Scientist: How does a small protein grip a surface that mixes exposed backbone, aromatic rings and charges of both signs? That is the problem posed by the FAD-binding FR-type domain of flavohemoprotein A from Dictyostelium discoideum.

The target sequence is: RDTREFIVDRKVEESSNIISFYFKPADGKPIATYIPGQYITIKVPLTLENGEQRTHIRHYSLSDTPSEQYYRISVKKEDALKKSDPNGVVSNHLHANVKVGDKVLLSPPAGDYVVD

The starting minibinder, of 94 residues, is: GRRLSPDVHDEDFREILLEVADEYGFSVSSDGPLDADLELQAPVPYHRDGSVTAHVFVYDRNQDELFRRTFRARSLEEALRIYREVLEEIFREL

Folding the sequences together gives this model.
């Protein structure tokens, strides 16, 4: 609900099946800081094979030292040989269709520890 | 039984999810969240100096959140034990 528009600042291939996405705020204003181990939430509108459109929600861990300029996530591409495996709908969309300069909707960092 | 779509990319966590889901009578959907009653998501656990931070989310077929849990463990072994306990708690509530 508290989504904010970000722009893909860059994509970095970490390996043959992992891409890091760097998101900067589209309005140029400061981003909320985080503690490593928190997550951000991305909302992706997808059209499914049956023609139905749905917003899919995914949570990605923030593992880097906090930056004041961007959020970074690392996204693993699912194996194409497992097309019937549903795990990769959003991650494969990010790999294939989301490019530098595109806009995405992110929720701010969350995931406070409940009990130590 | 109800159909579950797992979005869990860590292999150890995924294996535990499948075991517990089977114990509680959930079948795993191979056709993705569209064909499932529930979706369970777990981002890749965060590791720091041996400790592990993990998050678990459960959504219904309308993408409304049913459960959310965050935990921290002092080792991977402890994290896997806690994860199993959290899943059992979640599935008992469903």
């Amino acid at each position: 609900r508290d989504t904010r528009e970000f722009i893909v600042d860059r994509k970095v291939e970490e390996s043959s099946n992992i891409i890091s996405f760097y998101f900067k705020p589209a309005d140029g204003k400061p981003i909320a800081t985080y503690i490593p181990g928190q997550y951000i939430t991305i909302k992706v509108p997808l059209t499914l094979e049956n023609g139905e459109q749905r917003t899919h929600i995914r949570h990605y861990s923030l593992s880097d030292t906090p930056s004041e300029q961007y959020y970074r996530i690392s996204v693993k591409k699912e194996d194409a040989l497992k097309k019937s495996d549903p795990n990769g709908v959003v991650s494969n969309h990010l790999h294939a269709n989301v490019k530098v300069g595109d806009k995405v909707l992110l929720s701010p960092p969350a995931g406070d520890y409940v009990v130590d | 039984g109800r159909r579950l779509s797992p979005d869990v990319h860590d292999e150890d966590f995924r294996e535990i999810l499948l075991e517990v889901a089977d114990e509680y009578g959930f079948s795993v959907s191979s056709d993705g969240p569209l064909d499932a009653d529930l979706e369970l998501q777990a981002p890749v656990p965060y590791h720091r100096d041996g400790s592990v931070t993990a998050h678990v989310f459960v959504y219904d077929r309308n993408q409304d959140e049913l459960f959310r849990r965050t935990f921290r463990a002092r080792s991977l072994e402890e994290a896997l034990r806690i994860y199993r306990e959290v899943l059992e708690e979640i599935f008992r509530e469903l």

Colleague: The binder meets it mainly through strands and loops. All structures and outcomes here are predictions, with no experimental measurements behind them.

Scientist: Take Val8Leu/Tyr46Phe/Tyr59Phe. Loop residue Val8 has no lasting contact. On the strands, Tyr46 rests against target Pro36, Gly37 and Ser63, while Tyr59 touches target Ile57 and hydrogen-bonds to His59.

Colleague: The variant ranks worse, with no reliable bound arrangement. Losing Tyr59's hydrogen bond may contribute, but the mutations aren't separated.

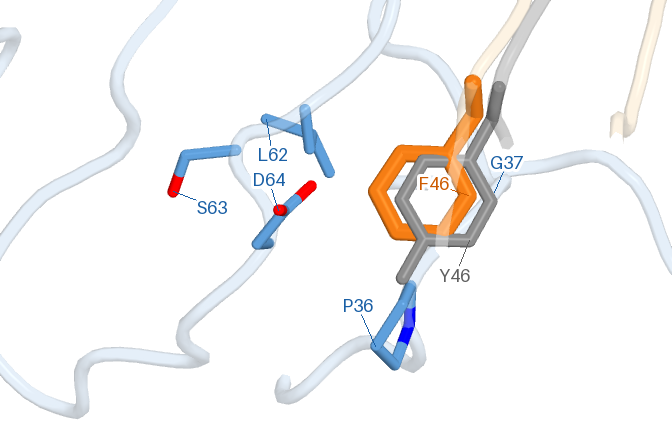
Tyr46Phe near target Pro36, Gly37 and Ser63, with the old side chain gray, the new one orange and target residues blue. Here and below, any dashes link polar atoms that lie close in one sampled model; a bond that most other predictions lack is treated as absent in the text.

Scientist: What about Tyr46Thr/Arg61Tyr/Gln63Met? In a binder loop, Arg61's backbone hydrogen-bonds to target Arg54, and Gln63 to the backbone of target Ile57.

Colleague: Together they are predicted to be harmless, and the baseline stays. Thr46 still touches target Pro36 and Gly37, and Tyr61 keeps the backbone bond. Met63 lies against target His56 and Ile57, perhaps offsetting its lost hydrogen bond.

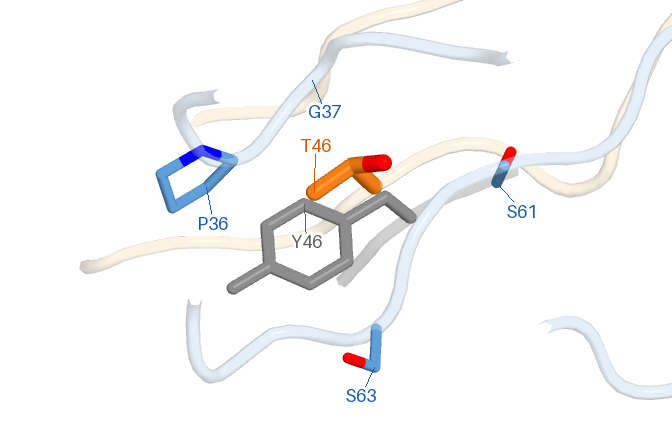
Tyr46Thr beside target Pro36, Gly37 and Ser63.

Scientist: And Pro6Asp/Asp31Leu/Phe57Val? Pro6 and Asp31 only graze a target loop, while strand residue Phe57 sits against target Tyr39 and His59.

Colleague: Predicted affinity decreases sharply, and the binder's placement becomes uncertain. Valine may be too short to reach both rings, though the other mutations could contribute.

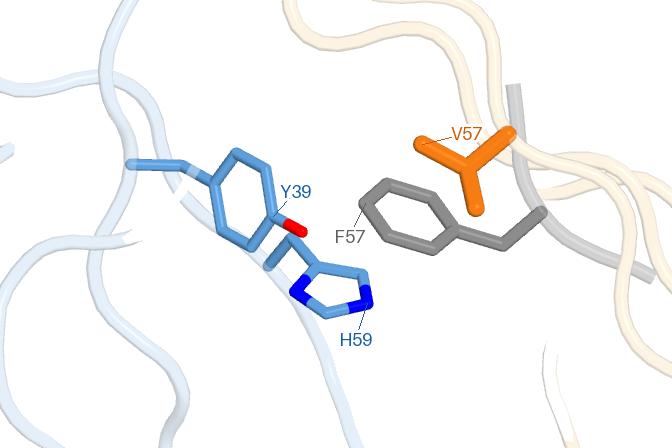
Phe57Val with target Tyr39 and His59.

Scientist: How does Ser29Trp/Gln41Tyr/Phe57His fare? Ser29 skims target Pro86. Strand residue Gln41 hydrogen-bonds to the target backbone at Ile57 and touches Arg58.

Colleague: It ranks far worse, without a dependable complex. Disrupting that bond and making ring 57 more polar are both plausible causes.

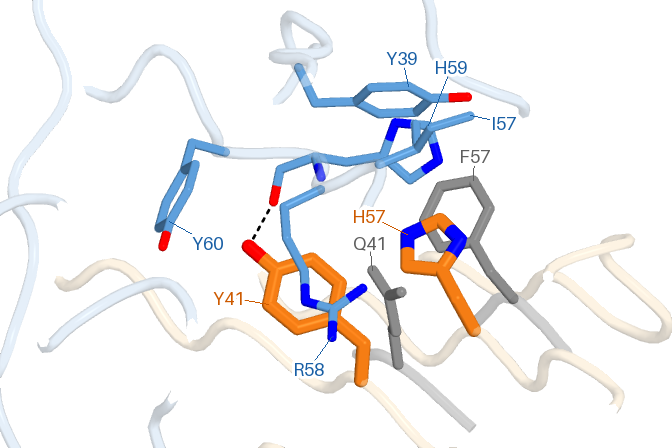
Gln41Tyr/Phe57His near target Tyr39, Ile57, Arg58 and His59.

Scientist: Consider His9Tyr/Leu34Val/Arg68Phe. Loop residues His9 and Leu34 meet target Glu78 and Leu48, respectively, and strand residue Arg68 hydrogen-bonds to target Tyr39.

Colleague: This is a poorer predicted binder. No trustworthy geometry emerges, so contacts can't identify the cause.

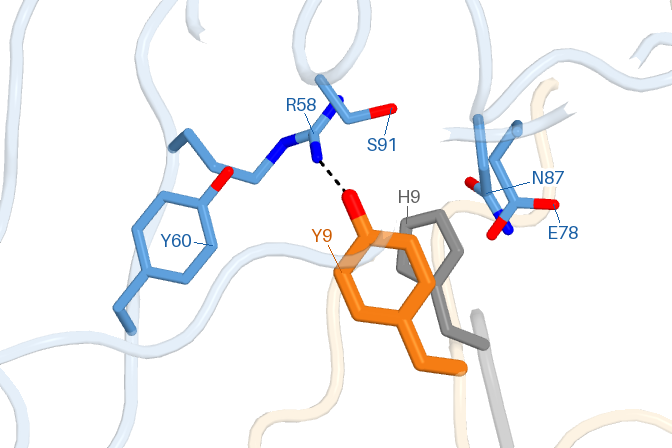
His9Tyr near target Tyr60 and Glu78.

Scientist: What of Glu23Ala, at a helix position with no regular target partner?

Colleague: Predicted affinity is essentially unchanged, as is the baseline. Alanine has no partner either, which probably explains the tolerance.

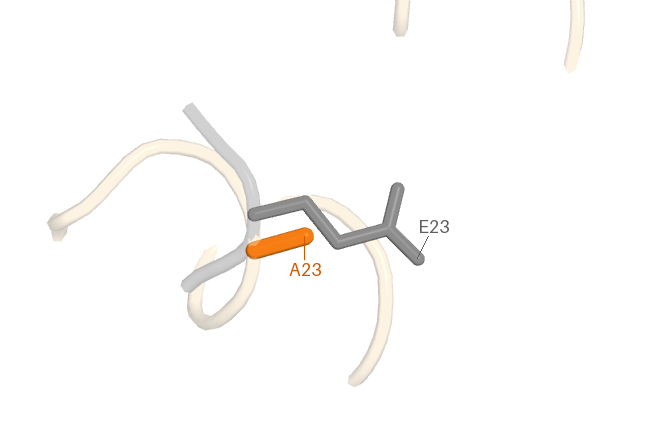
Glu23Ala, with no target residue near enough to draw.

Scientist: And Phe57Thr/Thr70Arg? Besides the ring, this replaces a strand residue that brushes target Gly111 and Asp112.

Colleague: The pair is predicted to be very harmful, leaving the binding mode unresolved. Lost aromatic contact is a likely contributor.

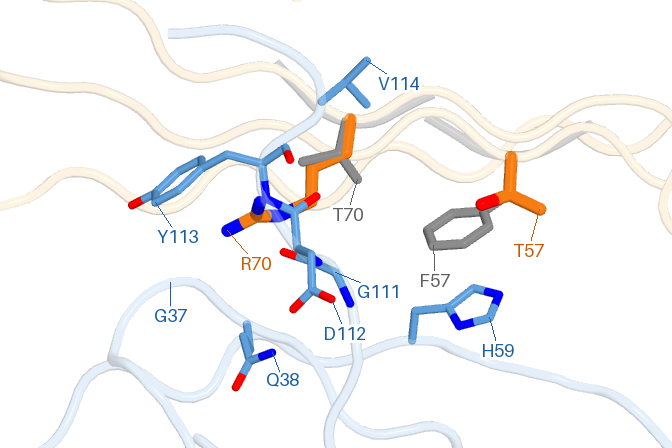
Phe57Thr/Thr70Arg overlaid on the baseline's pose, near target His59, Gly111 and Asp112.

Scientist: What about Asp7Ser/Arg68Val? Strand residue Asp7 forms a salt bridge with target Arg58, and Arg68 bonds to target Tyr39.

Colleague: It ranks worse and cannot be placed reliably. Losing either polar interaction could be responsible.

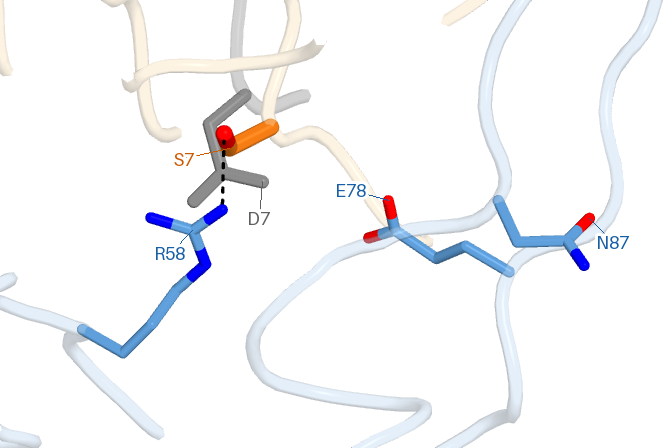
Asp7Ser near target Arg58 and Asn87.

Scientist: Binder Glu39, on another strand, also pairs with target Arg58. What does Glu39Asn do?

Colleague: It is predicted to diminish binding, with no clear bound orientation. Asparagine is neutral and shorter, so the lost salt bridge probably matters.

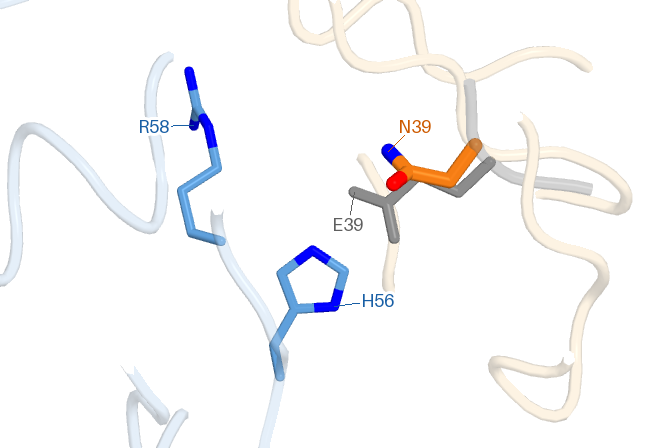
Glu39Asn with target His56 and Arg58.

Scientist: And Ser29Gly/Glu39Ile/Tyr46Lys, changing the residues beside target Pro86, Arg58 and Pro36, respectively?

Colleague: Predicted affinity decreases, and the geometry is uncertain. Isoleucine cannot form the salt bridge either, though it may not act alone.

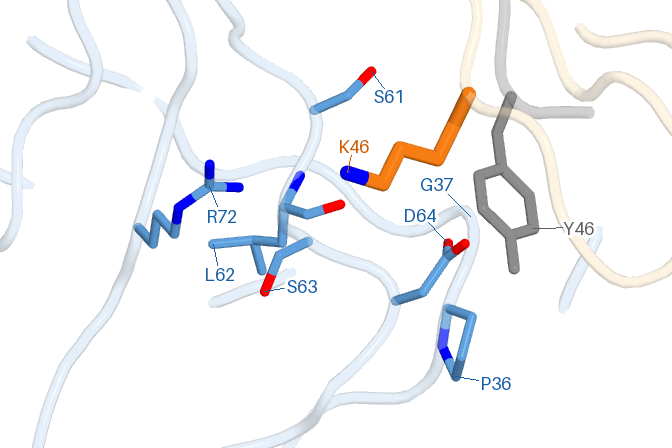
Tyr46Lys near target Pro36, Gly37 and Ser63.

Scientist: How about Asp7Glu/Arg14Met/Phe57His? Asp7 and Phe57 have the contacts described, while helix residue Arg14 has none that persists.

Colleague: It is a much poorer predicted binder, lacking a credible complex. Every large drop so far includes a Phe57 replacement, though never in isolation.

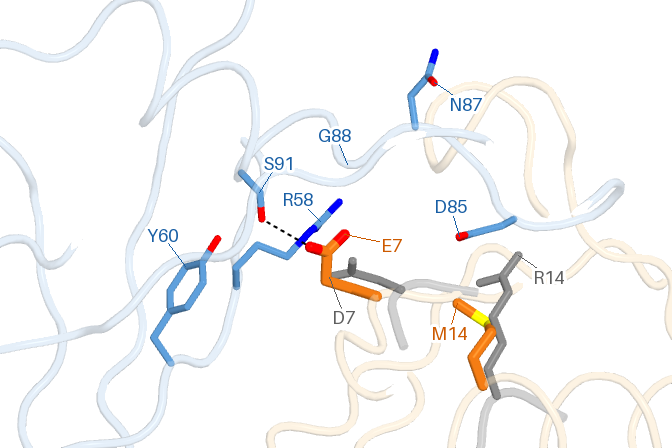
Asp7Glu/Arg14Met near target Arg58, Asp85 and Asn87.

Scientist: Then what does Phe57Met do alone, beside target Tyr39 and His59?

Colleague: It ranks worse, with no settled placement. Methionine is hydrophobic too, so the flat ring itself seems to suit those aromatic partners.

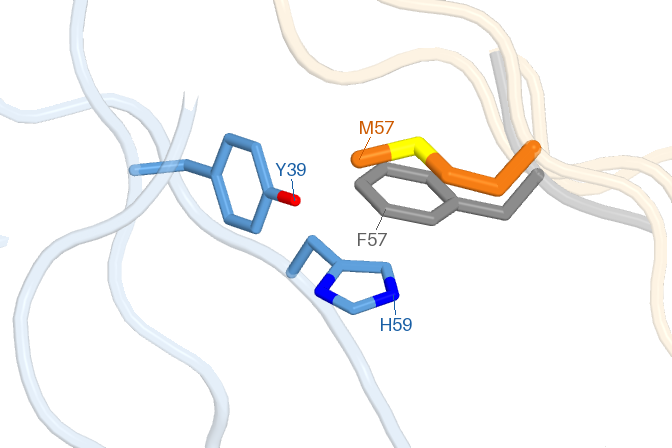
Phe57Met with target Tyr39 and His59.

Scientist: Consider Asp7Gln/His55Met. Asp7 pairs with target Arg58. Strand residue His55 hydrogen-bonds to the target backbone at Gly37 and touches Tyr39 and Gly111.

Colleague: The variant ranks about level, so the starting design remains the baseline. Gln7 hydrogen-bonds to target Arg58 and Asn87's backbone, while Met55 keeps only the Tyr39 contact. Position 7 apparently can do without a charge.

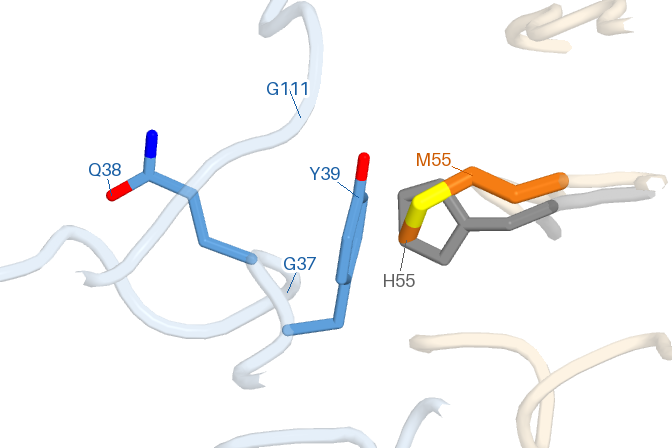
His55Met near target Gly37, Tyr39 and Gly111.

Scientist: And Asp7Tyr, at that same salt bridge?

Colleague: It is predicted to boost binding and becomes the baseline. Tyr7 lies against target Arg58 and Tyr60 and hydrogen-bonds to the latter, while binder Gln41 gains a bond to target His59's backbone. A broad ring with a polar tip may more than repay the lost charge.

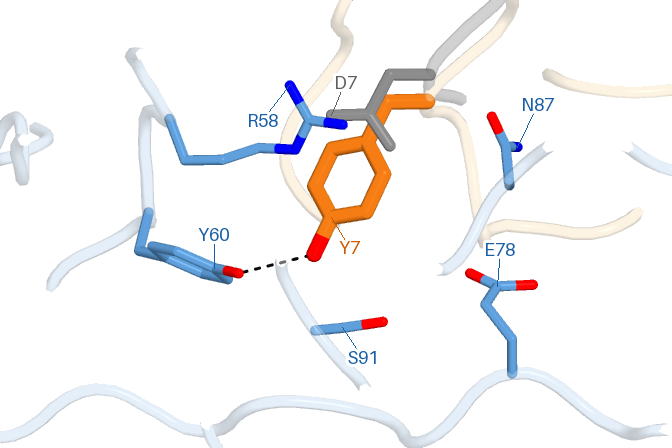
Asp7Tyr near target Arg58 and Tyr60.

Scientist: From there, what about Arg14Ala/Tyr46Phe? Arg14 still lacks a stable partner, and Tyr46 touches target Pro36, Gly37 and Ser63.

Colleague: The pair is predicted to be harmful. Phe46 keeps those contacts and Ala14 makes no steady ones, so the contacts don't explain it.

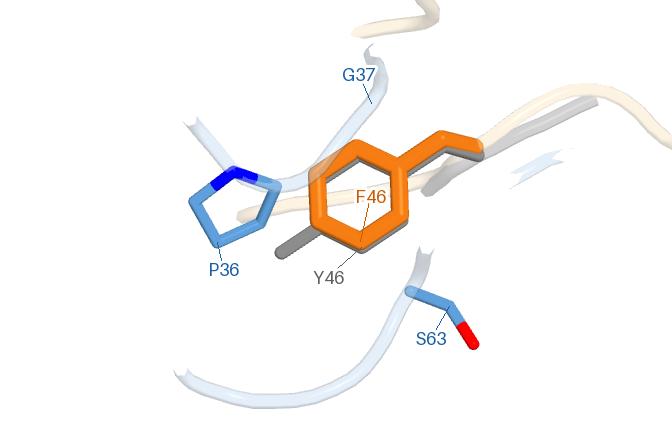
Tyr46Phe with target Pro36, Gly37 and Ser63.

Scientist: Take His9Gln/Glu39Asp/Pro45Phe. His9 touches target Lys76 and bonds to Glu78, Glu39 pairs with target Arg58, and strand residue Pro45 has no consistent contact.

Colleague: Predicted affinity increases, and all three mutations join the baseline. The binder shifts, with Gln9 hydrogen-bonding to the target backbone at Ser74 and Lys76, and Asp39 preserving the salt bridge. Phe45 takes over Tyr46's patch, and binder Glu11 pairs with target Lys76. Glutamine's amide can both donate and accept hydrogen bonds, which may suit exposed backbone, but no single mutation can be credited.

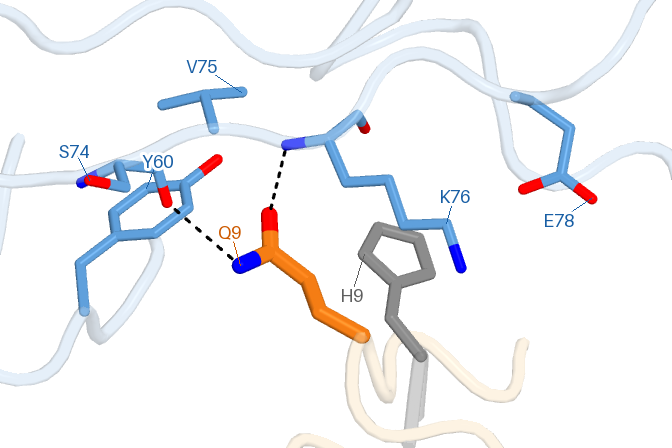
His9Gln near target Tyr60, Ser74 and Lys76.

Scientist: What of Gln41Val/Phe57Tyr? Gln41 now bonds to the target backbone at Ile57 and His59, and Phe57 still meets target Tyr39 and His59.

Colleague: It ranks far worse. Tyr57 keeps both partners and adds a hydrogen bond to Tyr39. Val41 touches target Arg58 and His59 but loses the backbone bonds, and binder Glu78 comes near the like-charged target Asp116. The lost bonds are a plausible cause, though the added hydroxyl isn't cleared.

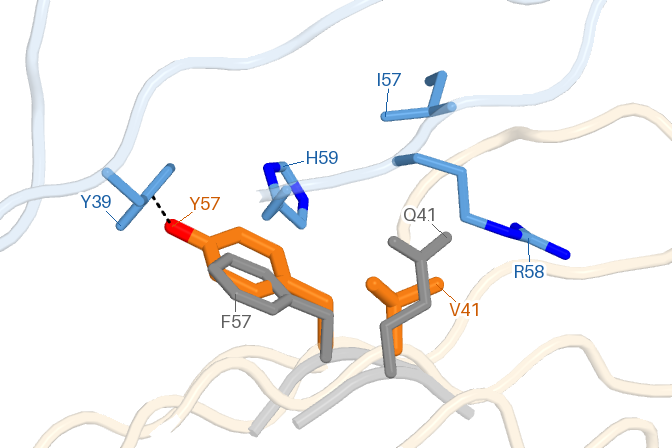
Gln41Val/Phe57Tyr with target Tyr39, Ile57, Arg58 and His59.

Scientist: And Arg14Gln/Ser30Ile? In this baseline, Arg14 forms salt bridges with target Glu78 and Asp85, while loop residue Ser30 has no lasting partner.

Colleague: The pair is predicted to be helpful and is kept. Gln14 only grazes target Glu78, while Ile30 rests against it. Binder Asp31 gains a salt bridge with target Arg58, and Tyr7 trades its hydrogen bond to target Tyr60 for one to Lys76's backbone. These adjustments may together outweigh the lost salt bridges.

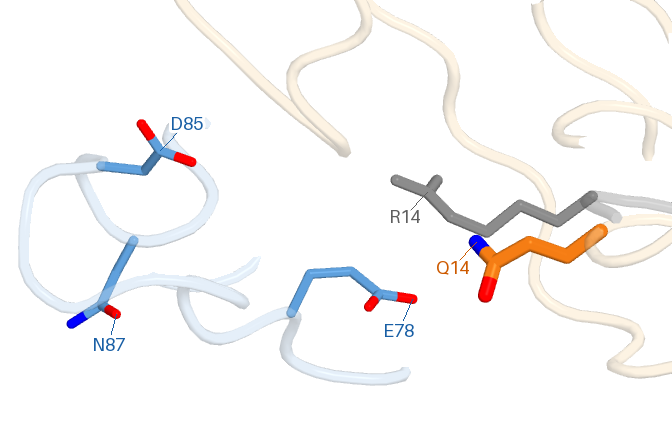
Arg14Gln near target Glu78, Asp85 and Asn87.

Scientist: Which design is best overall?

Colleague: The one carrying Asp7Tyr/His9Gln/Arg14Gln/Ser30Ile/Glu39Asp/Pro45Phe. It ranks far better than the start and has a confidently predicted interface.

Its sequence is: GRRLSPYVQDEDFQEILLEVADEYGFSVSIDGPLDADLDLQAPVFYHRDGSVTAHVFVYDRNQDELFRRTFRARSLEEALRIYREVLEEIFREL

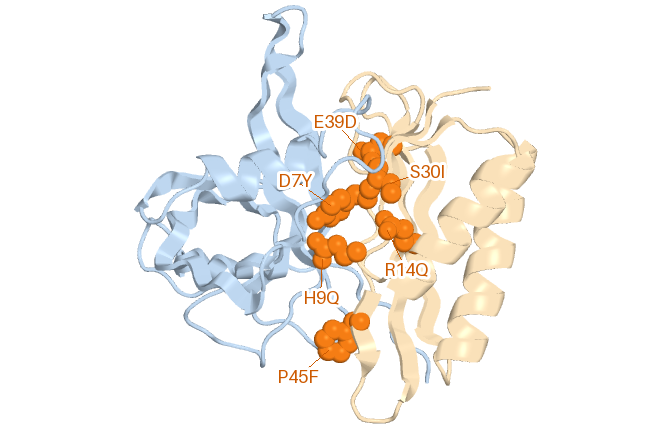
The whole final complex, with the target pale blue, the binder pale orange and side chains that differ from the start as orange spheres.

Scientist: So what does this target want from a binder?

Colleague: The predictions favor phenylalanine at binder position 57, against target Tyr39 and His59, and tyrosine at 7, against target Arg58 and Tyr60. They also favor an acid at 39, although in the final complex Asp39 bonds to target His56 and Asp31 supplies the salt bridge to Arg58.

On the less direct evidence of combined mutations, they favor glutamines at 9 and 41 to engage the target's backbone, phenylalanine at 45 over target Pro36 and Gly37, and Ile30 together with Gln14. Binder positions 23, 55, 61 and 63 tolerate the replacements tried. The changes to avoid are replacing Phe57, removing the charge at 39, and giving up Gln41's hydrogen bonds to the target backbone.